Substitutions in a minibinder against a tail fiber protein

Target, a tail fiber protein: MTIFIIDGTNPIMDAVGDQPTERSITLQNKGLSDITEPFTQVLVQAGQKVTFTLIGDEAHKQLLDNLDQINGLKGNVLQIVPTEAEEPTVPASGL

Starting binder: SKKHVVPPPPTEESAEKEVERLRKILEPKAGPNKYYEVRYNPYVDLNGDTWYPVIIEEIEEDN

Backbone model:
């Protein structure tokens, strides 16, 4: 008997194990120059958004502190924005 | 590519071990068009504390 299982587990979370909160973080750079967040090494090009996964409350707190520091120096240009789900990319909406 | 930032181990030694552990687990799970790069990033915050965030990059190739 074949059991169909909806698999929400990805190989990364399997490798990390049962871990603290997984967050999808989207950074938007409203500035005129590219910004690399030094903790995560995520590059956000000027005017662009980047989405990545951040695991654990400690990493999240450090990211927020780094964003505050970057924005204090550069004029509030790098912000966390809502992560777009892939639902807007569903092509069937044209039916 | 997709990036995942794993909770930072508290020391450089533990970060090196975590990178090796993750490589051993993830390499067998790679597919013909997908593999994983694992590294850590020594980062010193403004308080002078050093962090070792572990970064996993999920790379898809067409070949």
């Amino acid at each position: 008997m074949t059991i169909f299982i909806i698999d929400g587990t990805n190989p990364i979370m399997d490798a990390v194990g049962d871990q603290p909160t997984e967050r999808s973080i989207t950074l938007q750079n409203k500035g005129l120059s590219d910004i690399t967040e030094p903790f995560t090494q995520v590059l956000v090009q000027a005017g662009q958004k980047v989405t990545f996964t951040l695991i654990g409350d400690e990493a999240h707190k450090q990211l927020l502190d780094n964003l505050d520091q970057i924005n204090g120096l550069k004029g509030n240009v790098l912000q966390i924005v809502p992560t777009e789900a892939e639902e807007p990319t569903v092509p069937a909406s044209g039916l | 590519s997709k990036k995942h930032v794993v909770p930072p181990p508290p020391t450089e030694e533990s970060a090196e071990k975590e990178v090796e552990r993750l490589r051993k687990i993830l390499e067998p799970k790679a597919g013909p068009n997908k593999y994983y790069e694992v590294r850590y990033n020594p980062y010193v915050d403004l308080n002078g504390d050093t962090w070792y965030p572990v970064i996993i990059e999920e790379i898809e190739e067409d070949n």

All structures and binding outcomes here are computed predictions, and none has been measured.

Is the Y43F variant of the starting binder affinity-enhancing, affinity-reducing or neutral? It is predicted to be neutral. On the binder's third strand, Y43 rests against target P38, F39 and N66 and hydrogen-bonds to N66. Phenylalanine gives up that bond but keeps the packing and also touches target Q62, suggesting that the ring matters more than its hydroxyl. The starting binder remains the parent, the best design so far, from which each candidate is made.

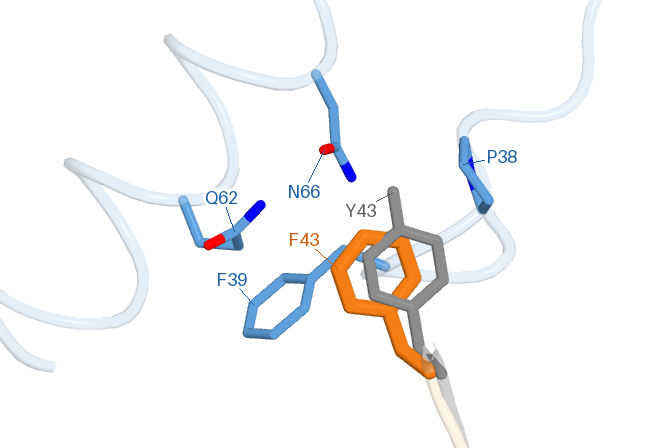
Binder Y43F, with the old side chain in gray, the new one in orange, and target P38, F39, Q62 and N66 in blue. Dashes in these pictures mark polar contacts in a single prediction; the text follows the consensus of the predictions, so the two can differ.

What happens to affinity when P7K is introduced into the binder's first strand? Predicted affinity rises. Lysine lies against target I55 as proline does, but the binder shifts. Its K3 lets go of target T40, Q41 and V42, while its H4 gains a hydrogen bond to the T40 backbone and packing against V42 and F52. Proline restricts the backbone and lacks an amide hydrogen, so removing it may let the strand settle into a better alignment. This candidate becomes the parent.

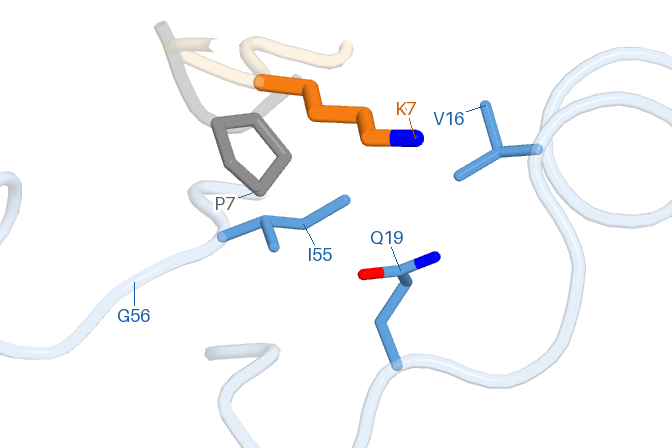
Binder P7K with target V16, Q19, I55 and G56.

Would you label H4R, on the same strand, a gain, a loss or neutral for binding? A predicted loss. Arginine keeps the histidine's hydrogen bonds to target T40 and T53 and its packing against V42 and F52, and even adds a bond to the target's Q41 backbone. The contacts do not explain the decline, though holding a long, flexible side chain in place may carry a cost. The parent keeps H4.

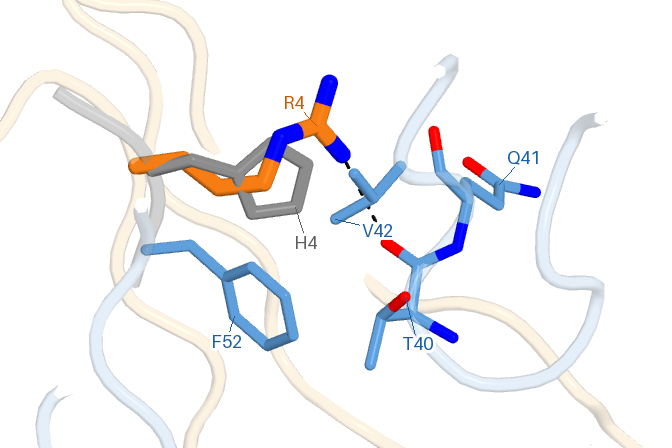
Binder H4R with target T40, Q41, V42 and F52.

How does P9M, farther along the first strand, affect complex formation? Complex formation is predicted to be favored. Neither residue holds a lasting contact with the target, so the effect is probably indirect, perhaps through a freer backbone. Next door, binder P8 comes to rest on target I55, while binder R39 and N41 lose hydrogen bonds to target Q41. The substitution is kept, making P7K+P9M the parent.

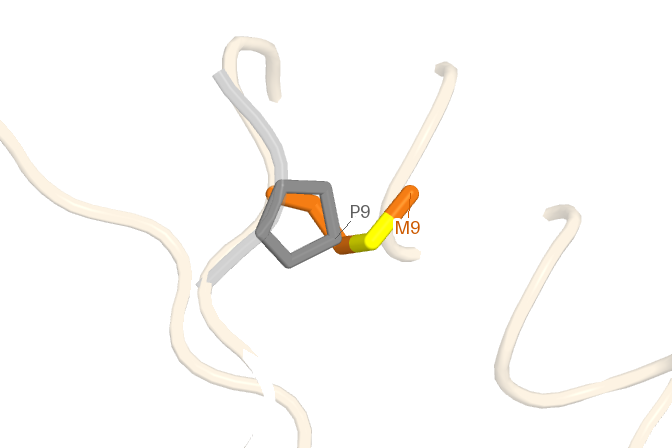
Binder P9M, with no target residue near enough to be drawn.

Is binding worse or better with H4Y? Far worse, by prediction. Tyrosine leaves the histidine's site at target T40, V42 and F52, loses the backbone pairing with T53, and lies instead against I12, T53 and I55. The binder shifts, with its K3 taking over the pairing and its V5 leaving target I12, M13 and T53. The larger ring may not fit the histidine's site, pushing the strand back toward its starting alignment. The candidate is dropped.

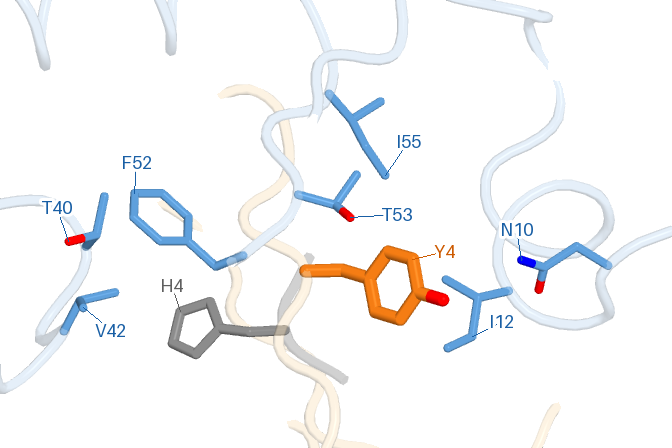
Binder H4Y with target N10, I12, T40, V42, F52, T53 and I55.

Will the target be bound less tightly after E58P in the binder's fourth strand? Yes, it is predicted to be bound less tightly. Glutamate only grazes target I12, whereas proline packs against it. Elsewhere, however, binder H4 leaves target F52, binder P8 leaves target I55, and binder N41 loses its bond to the target's P38 backbone. These losses may outweigh the local gain, and the parent stands.

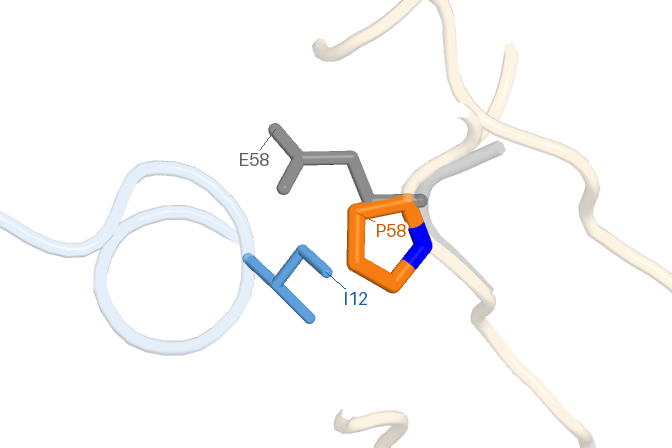
Binder E58P beside target I12.

Would you classify V6I as affinity-enhancing, affinity-reducing or neutral? Neutral, as computed. In the parent's first strand, V6 pairs its backbone with target T53 and I55 and sets its side chain against T40 and L54. Isoleucine, also beta-branched and well suited to a strand, preserves this and reaches target F52. Binder V5 gains contact with target I55 as binder P8 loses it, and binder H4 lets go of target T40 and V42. The changes seem to cancel, so V6 stays.

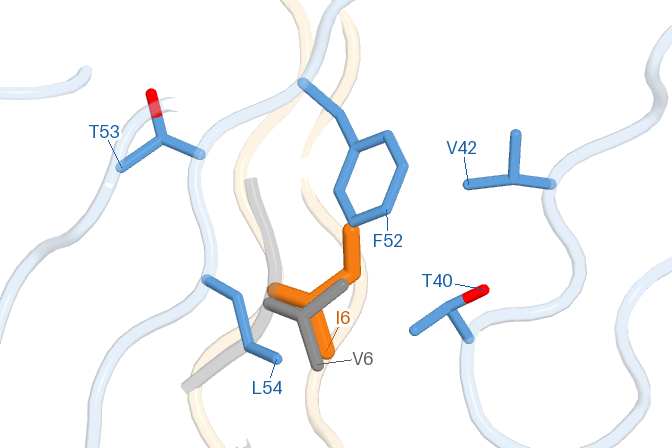
Binder V6I with target T40, V42, F52, T53 and L54.

What happens to affinity with I55L in the binder's fourth strand? Modeled affinity falls. Either side chain sits against target Q41, but with leucine, binder H4 and N41 lose their respective bonds to the target backbone at T40 and P38, and binder P8 leaves target I55. Moving the branch point outward may unsettle the way the binder's sheet meets the target. The parent keeps isoleucine.

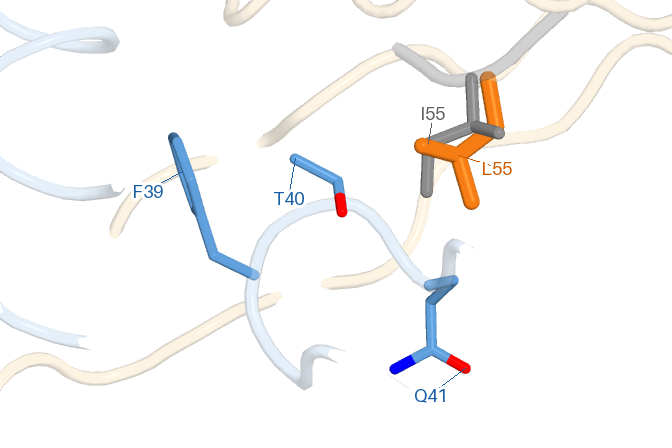
Binder I55L with target F39, T40 and Q41.

Is Y36L, on the binder's second strand, a gain, a loss or neutral for binding? The prediction is a loss. Tyrosine spans target P11 and I12, while leucine reaches only I12. Aromatic rings stack well against proline, so the broad ring probably covers this nonpolar patch of the target helix better. Y36 is retained.

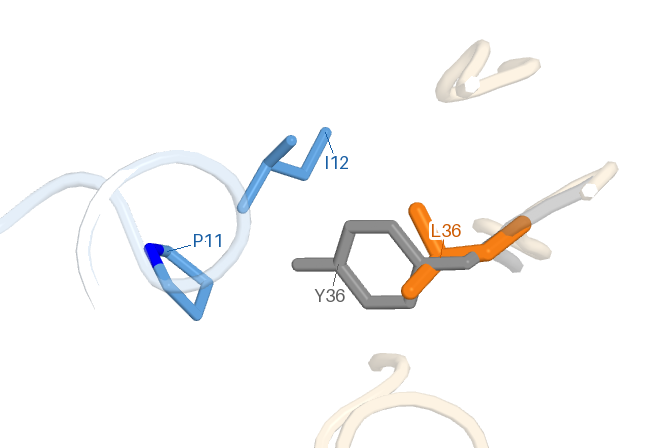
Binder Y36L with target P11 and I12.

What does L22Q, in the binder's helix, do to complex formation? Complex formation is predicted to be disfavored. Leucine nestles against target A15 and V16, whereas glutamine finds no stable partner on the target. The binder shifts, drawing its V5 away from target I12 and M13 and its P8 away from target I55. A polar amide appears poorly matched to this hydrophobic surface, and the parent keeps L22.

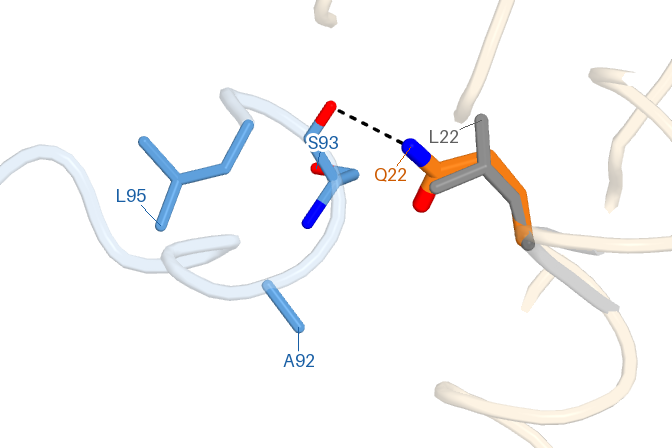
Binder L22Q, with the old binder overlaid on the new pose and target A92, S93 and L95 drawn.

Is binding worse or better with R39A on the binder's second strand? Neither; it is expected to be about the same. Arginine only brushes target Q41, and alanine makes no consistent contact. Binder N41 also loses its bonds to the target backbone at P38 and F39, which suggests that neither those bonds nor the arginine is essential. The substitution is not carried forward.

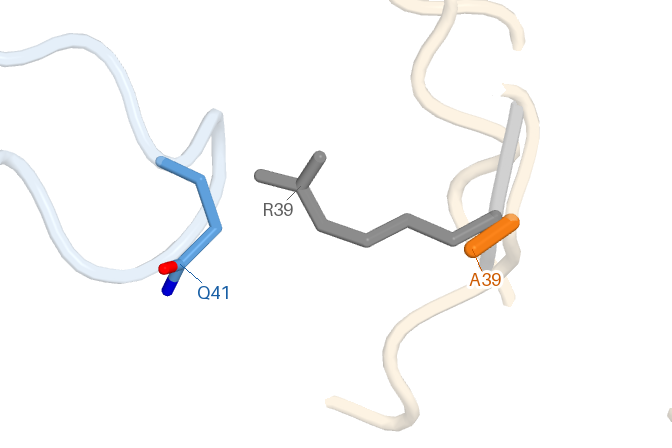
Binder R39A beside target Q41.

Will the target be bound less tightly after N41K in a binder loop? No, it is predicted to be bound about equally tightly. Asparagine hydrogen-bonds to the target backbone at P38 and F39, while lysine bonds to target Q41 instead, and both pack against Q41. One polar arrangement seems able to stand in for another here. The parent is unchanged.

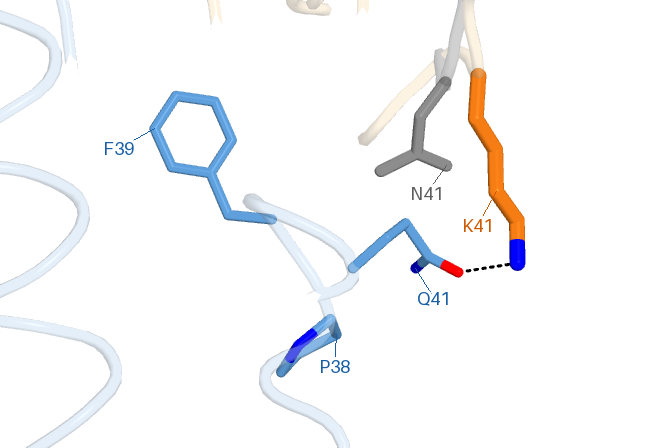
Binder N41K with target P38, F39 and Q41.

Does P8V, in the binder's first strand, enhance affinity, reduce it or leave it alone? It reduces predicted affinity. Proline fits against target I55 and A59, whereas valine meets target F39 instead, and binder W51 also loses touch with target A59. The compact ring probably suits this spot, so the benefit of replacing prolines at binder positions 7 and 9 does not extend to the one between them. P8 stays.

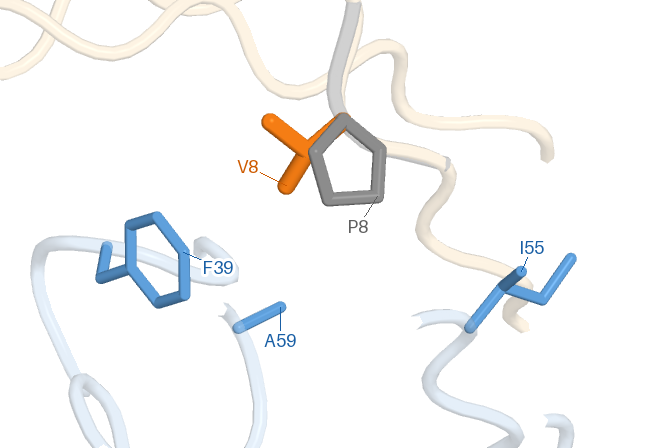
Binder P8V with target F39, I55 and A59.

What happens to affinity when E58I is introduced into the binder? Computed affinity falls. Isoleucine turns the glutamate's glancing contact with target I12 into packing, so the contacts do not account for the result. Since proline also does worse here, the glutamate's charge or polarity may contribute something that neither nonpolar residue supplies. The parent keeps E58.

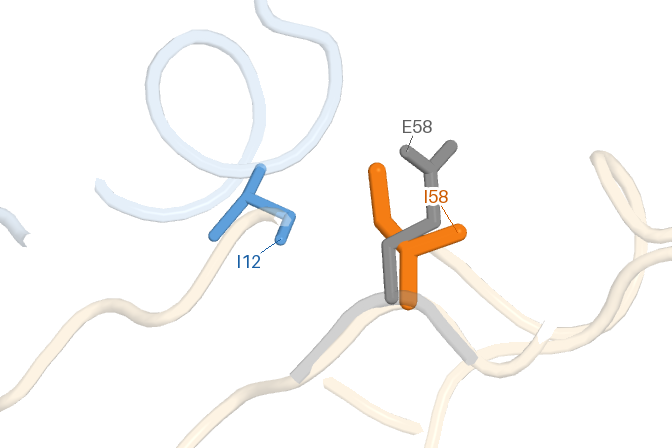
Binder E58I beside target I12.

Would you label I25V, in the binder's helix, a gain, a loss or neutral? Neutral for predicted binding. Valine is shorter by one carbon but still touches target A15, so the extra reach of isoleucine seems to add little. With no clear advantage, the candidate is set aside.

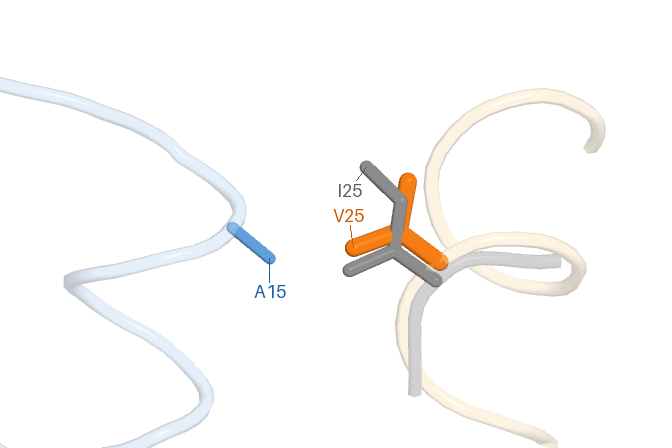
Binder I25V beside target A15.

How does H4N affect complex formation with the target? Complex formation is predicted to be disfavored. Asparagine keeps the backbone pairing with target T53 but loses the bond to the T40 backbone and the packing against V42 and F52. Its small amide apparently cannot fill the ring's place. Together with the arginine and tyrosine results, this suggests that the site favors histidine's particular mix of size, shape and hydrogen bonding. H4 remains.

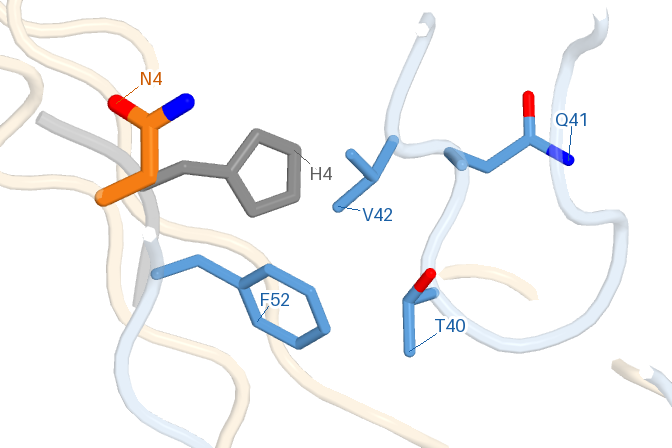
Binder H4N with target T40, Q41, V42 and F52.

The best design overall is P7K+P9M, which has a confidently modeled interface and is predicted to bind far better than the starting binder.

Its sequence is: SKKHVVKPMPTEESAEKEVERLRKILEPKAGPNKYYEVRYNPYVDLNGDTWYPVIIEEIEEDN

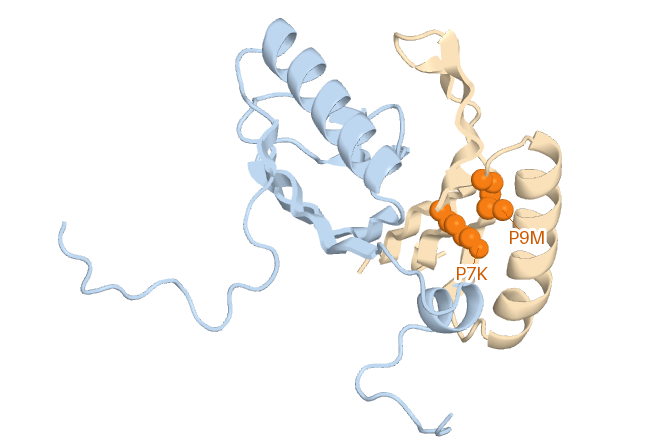
The whole final complex, with the target in pale blue, the binder in pale orange, and the P7K+P9M side chains as orange spheres.

Against this target, the predictions favor a first strand that pairs with the target backbone at T53 and I55 through binder positions 4 and 6. Histidine does best of the residues tried at 4, and either valine or isoleucine serves at 6. Lysine at 7 and methionine at 9 outperform proline, probably through their effect on neighboring residues, while proline at 8 is worth keeping against target I55 and A59.

Around that strand, the predictions favor nonpolar cover for the target helix from P11 to V16, with binder leucine at 22, tyrosine at 36, and isoleucine or valine at 25. They also favor an aromatic ring at binder position 43 against target P38 and F39, and isoleucine over leucine at binder position 55 against target Q41. Binder W51 and P53 also cover target F39, and binder V5 and I56 meet target I12, though no substitution tests them. Binder positions 39 and 41 tolerate the changes tried.

The predictions argue against a polar residue at binder position 22, a smaller aliphatic one at 36, a larger or smaller replacement for H4, and trading binder E58 for a nonpolar residue just to add a contact.